# Side-chain choices in a minibinder against a rice NAC domain

A helix-borne phenylalanine, its ring surrounded by binder side chains, marks this site on the NAC domain of NAC domain-containing protein 26 from Oryza sativa subsp. japonica. All structures and outcomes here are computed rather than measured, so real binding may differ.

Target sequence: LPPGFRFHPTDEEIITFYLAPKVVDSRGFCVAAIGEVDLNKCEPWDLPGKAKMNGEKEWYFYCQKDRKYPTGMRTNRATEAGYWKATGKDKEIFRNHHMLIGMKKTLVFYKGRAPKGDKTNWVMHEYRLADASPPQPPPPPSSAEPPRQDDWAVCRIFHK

Starting minibinder, 91 residues: MNIEDLRNKRVDVNKELILKVFKKLAKTGKKSPALTLKGKESDIIEVLKEASEYLKEKGIDNIISVVYEKDGKVIYATIDSNGKLTIENLL

Structure prediction before any mutation:
């Protein structure tokens, strides 16, 4: 097995080659390296065993956003043992230096019940497509969104 | 380079090698994983059409998919066993 044949897409490649086709053709598009997972039903320490590519330190999944929670900011993803909490500022991802194509959110897993859980070393990068809305007046005052059919993300999970 | 390494990487188009990979992938399941390719679009389309003809000849009802770049744009292309080619600009 040649060393260096590992799955290490860049942030841009995750958006362009692995996420965009999944969003456009969520039923038809699949790749060998990335499987689907429900993050509400998996603890982070079980995720390495569920990944299609068994890396040494990082694991990749497709995750569909759950719209059961109230509209607006989605801050936590609960599991039986704990929750993922967003941390830091979302990072913009560009193609060719100037075209915004996606966003990268960092989350950290906490054991226990929000908000007093214990911080762990499990980290997730959640990748999503950028909003393609044209530059326009402020968006409509419709904060109450209907359920979206295909709100996919790629999640890169690692343990520090 | 073995065929399983091709499933996990972007690969330069080599028509004979990529056709061999598509033939193998088409046999392994109901849903053929997409390949991410580098190369001229004309070469990629030629390989897709040849793979589609193989599927029709063998009676395999499957869809072959690729992602590649053309002129800085990301392209998602599929072809079925009847030769119906669909091409979509993603980004």

That phenylalanine is target Phe17. Each candidate makes one replacement in the binder and is compared with the parent, the best design so far.

Candidate 1. Arg7Leu, in the binder's first helix, is predicted to favor binding. Both side chains rest against target Ala32, whose methyl group probably suits a nonpolar neighbor better than a charged one. Leu7 is carried forward.

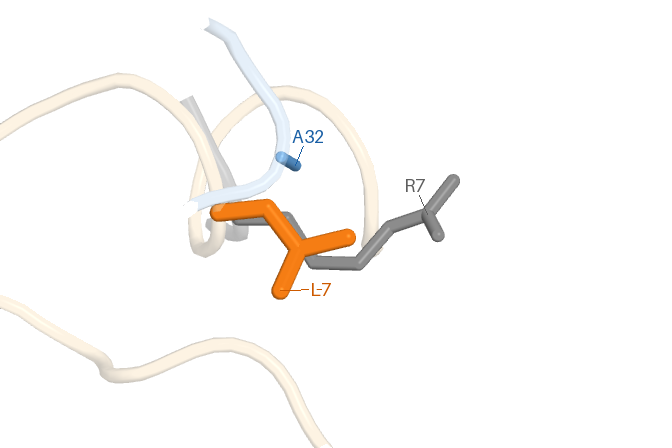
Arg7Leu beside target Ala32, with the old side chain gray, the new one orange and the target blue. Dashes in these pictures mark polar contacts in a single prediction; the text counts only contacts that most of the models share.

Candidate 2. Leu91Glu has a strongly unfavorable predicted effect. Leucine, ending the binder's fourth strand, lies against target Thr16, Ala20 and Ile101. Glutamate leaves them for a salt bridge with target Arg95, which apparently cannot repay the lost nonpolar packing. Leu91 stays.

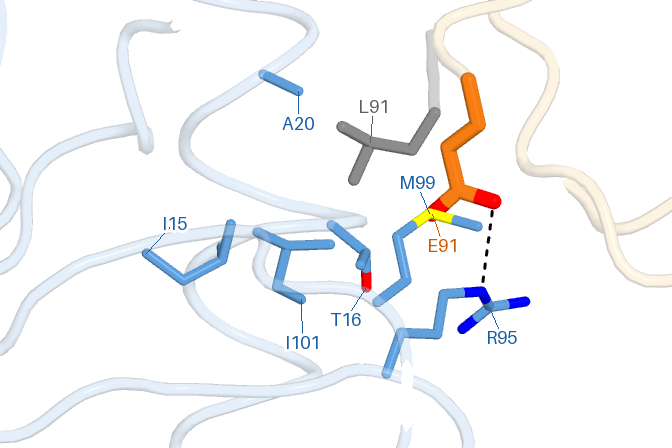
Leu91Glu with target Thr16, Ala20, Arg95 and Ile101.

Candidate 3. The computed verdict on Asn8Trp is essentially unchanged binding. This first-helix position keeps touching target Met53, loses a hydrogen bond to the target Ala33 backbone and reaches target Leu1. Loss and gain may cancel, and the parent stands.

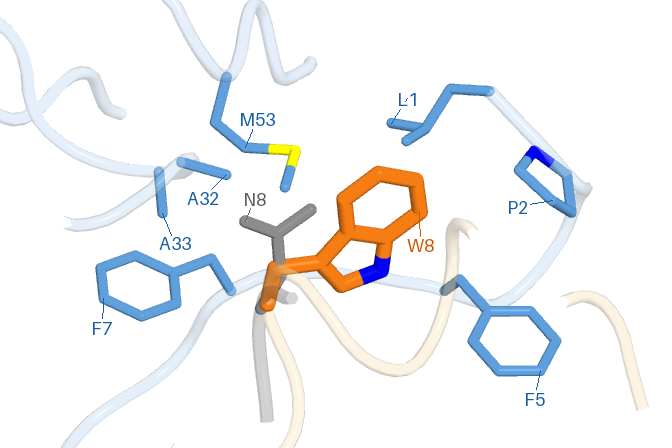
Asn8Trp with target Leu1, Ala33 and Met53.

Candidate 4. Once Val67Met is made, the modelled interaction is severely undermined. From the second strand, valine meets target Phe17, Pro21 and Phe29. Methionine loses the proline, and binder Lys31 loses its hydrogen bond to the target Arg27 backbone. Although contacts appear elsewhere, the longer chain seems to unsettle a close fit. Val67 stays.

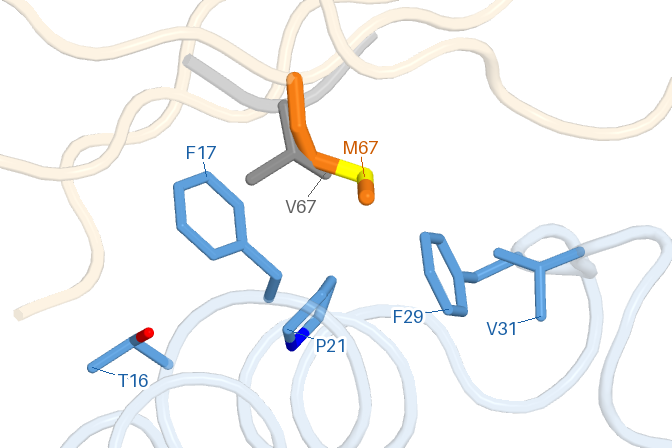
Val67Met with target Phe17, Pro21 and Phe29.

Candidate 5. Glu69Asp, also in the second strand, has a roughly neutral influence on predicted binding. The shorter acid no longer touches target Phe17 but retains the salt bridge with target Arg95, suggesting that charge matters more here than reach. The parent keeps Glu69.

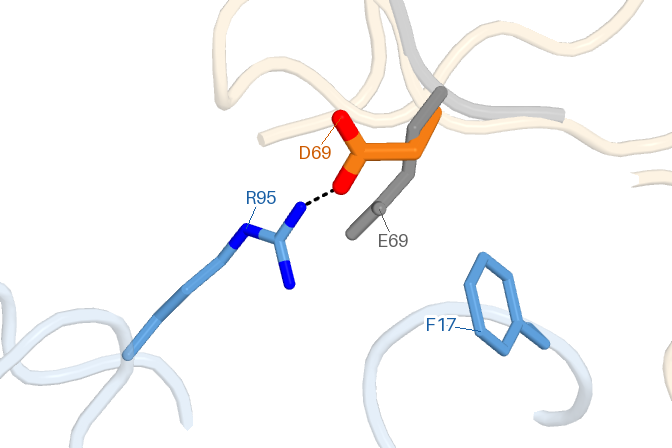
Glu69Asp with target Phe17 and Arg95.

Candidate 6. For Tyr76Val, the expected effect on binding is strongly unfavorable. The third-strand tyrosine lies against target Pro21, Asp25 and Phe29 and hydrogen bonds to the aspartate. With valine, the binder cannot be placed reliably, so its new contacts are unknown. Losing both ring and hydroxyl is a plausible cause. Tyr76 stays.

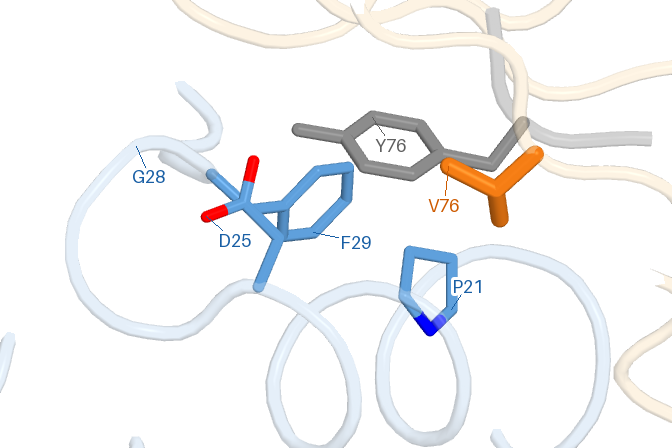
Tyr76Val with target Pro21, Asp25 and Phe29.

Candidate 7. The verdict on Leu90Val is improved predicted binding. Either fourth-strand residue touches target Ala20, Pro21 and Val24, so the contacts do not explain the gain. Valine's compactness or its preference for strands may help. Val90 joins Leu7 in the parent.

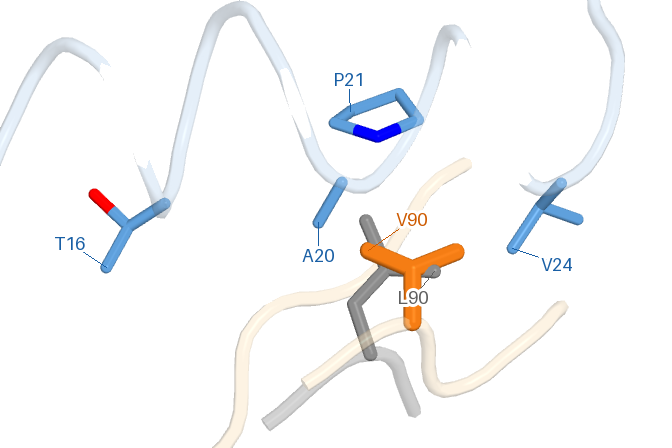
Leu90Val with target Ala20, Pro21 and Val24.

Candidate 8. With Val90Tyr in place, the computed interaction is much weaker. Tyrosine hydrogen bonds to the target Thr16 backbone but gives up target Val24, and among other shifts binder Val67 parts from target Pro21. The ring is probably too bulky for a spot that accepts leucine and prefers valine. Val90 stays.

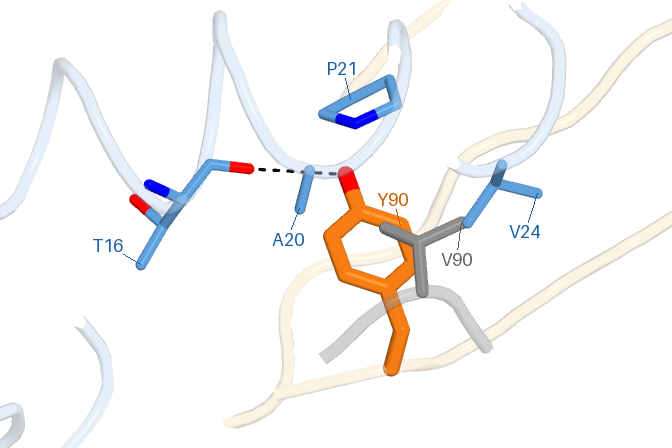
Val90Tyr with target Thr16, Ala20, Pro21 and Val24.

Candidate 9. Ala34Ser, in a binder loop, has little influence on expected binding. Both residues touch target Phe29 and form a backbone-to-backbone hydrogen bond with target Cys30. That bond needs no particular side chain, which may explain the tolerance. The parent is unchanged.

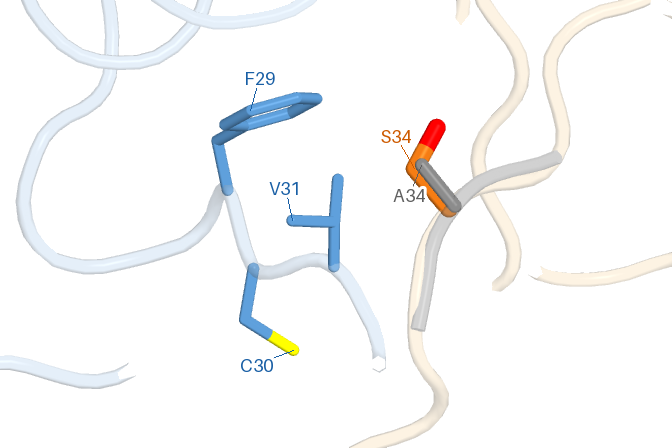
Ala34Ser with target Phe29 and Cys30.

Candidate 10. The predicted effect of Lys31Asn is about neutral. In the same loop, lysine touches target Gly28 and Cys30 and hydrogen bonds to the target Arg27 backbone. Asparagine loses the cysteine and bonds to the glycine's backbone instead, apparently a fair exchange. Lys31 stays.

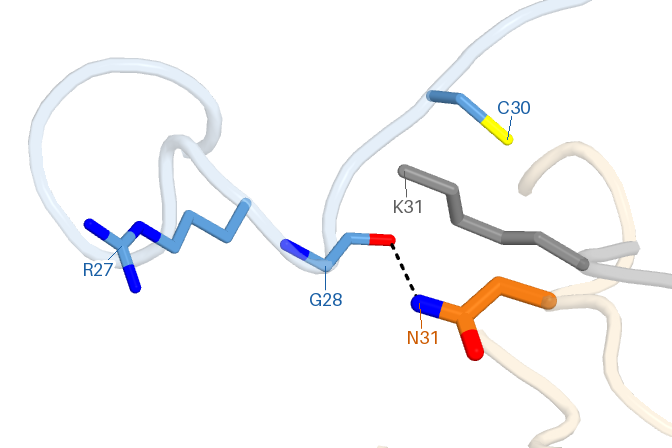
Lys31Asn with target Arg27, Gly28 and Cys30.

Candidate 11. The modelled verdict on Leu91Gln is reduced binding. In the current parent, leucine touches target Ile15, Thr16, Ala20 and Ile101. Glutamine keeps all but Ile15, yet its polar amide probably suits this largely nonpolar patch poorly. Leucine is retained.

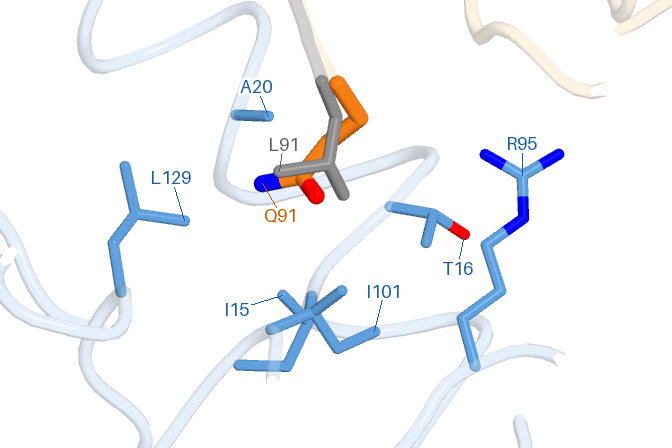
Leu91Gln with target Ile15, Thr16, Ala20 and Ile101.

Candidate 12. Once Asn8Asp is made, the predicted interaction remains much as in the parent. Contacts with target Phe7 and Met53 give way to target Phe5 and Ala33, including a hydrogen bond to the latter's backbone. This position seems able to swap partners at little cost. Asn8 stays.

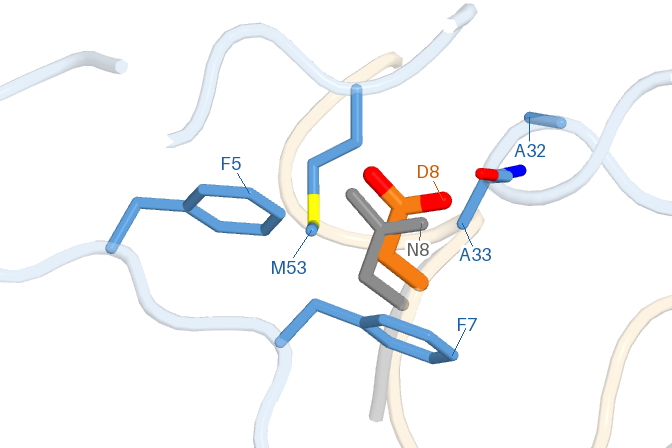
Asn8Asp with target Phe5, Phe7, Ala33 and Met53.

Candidate 13. Lys31Tyr makes little difference to computed binding. Tyrosine lies against target Arg27 and Gly28, without lysine's hydrogen bond or its contact with target Cys30. Packing by the ring may compensate. The parent stands.

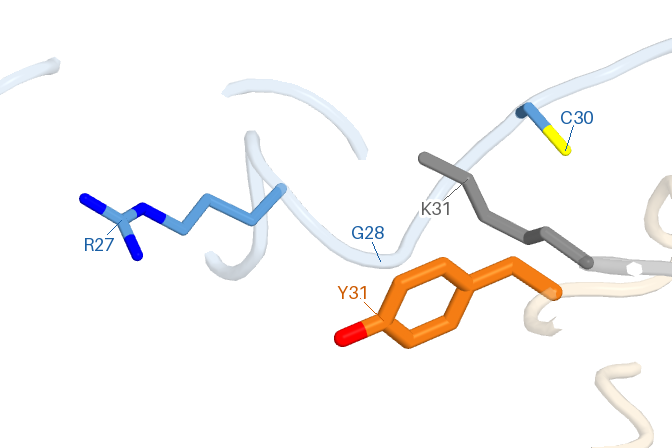
Lys31Tyr with target Arg27, Gly28 and Cys30.

Candidate 14. Ser32Ile has a favorable effect on predicted binding. Both loop residues only graze target Cys30, so the contacts offer no explanation. The branched side chain might restrict the loop's shape, but that is conjecture. Ile32 is carried forward.

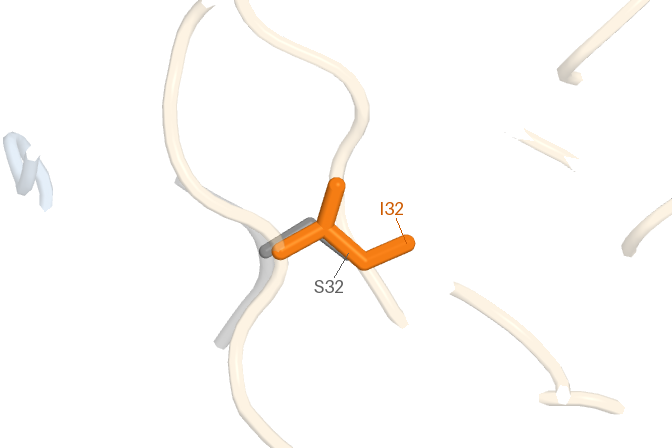
Ser32Ile, with no target residue near enough to draw.

The best design overall is Arg7Leu/Ser32Ile/Leu90Val. It is predicted to bind far better than the start, and its interface is modelled with confidence.

Final sequence: MNIEDLLNKRVDVNKELILKVFKKLAKTGKKIPALTLKGKESDIIEVLKEASEYLKEKGIDNIISVVYEKDGKVIYATIDSNGKLTIENVL

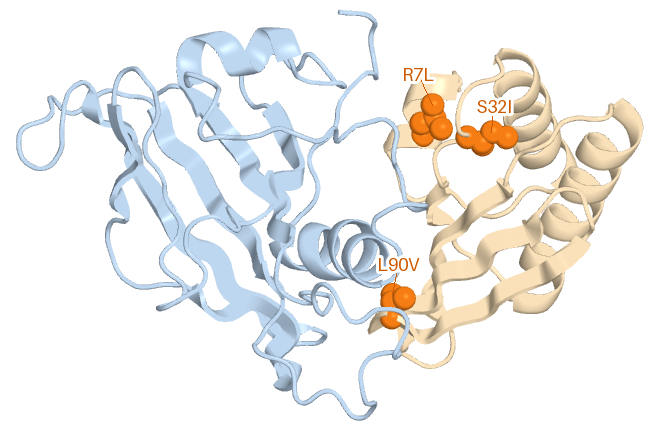
The final complex, with the target pale blue, the binder pale orange and the Arg7Leu/Ser32Ile/Leu90Val side chains as orange spheres.

Against this target, the predictions favor closely fitting, mostly nonpolar side chains on the binder's strands. Val67 meets target Phe17, Pro21 and Phe29, while Tyr76 supplies a ring and a hydrogen bond to target Asp25. A compact Val90 faces target Ala20, Pro21 and Val24, and Leu91 covers the patch around target Ile15 and Ile101. Away from the strands, leucine is preferred to arginine at binder position 7 and, for unclear reasons, isoleucine to serine at 32.

Binder positions 8, 31, 34 and 69 tolerate the replacements tried, although those at 34 and 69 preserve the backbone bond to target Cys30 and the salt bridge to target Arg95. The predictions argue against a longer chain at 67, a small one at 76, a bulky ring at 90 and a polar or charged residue at 91, even when the replacement brings a new hydrogen bond or salt bridge.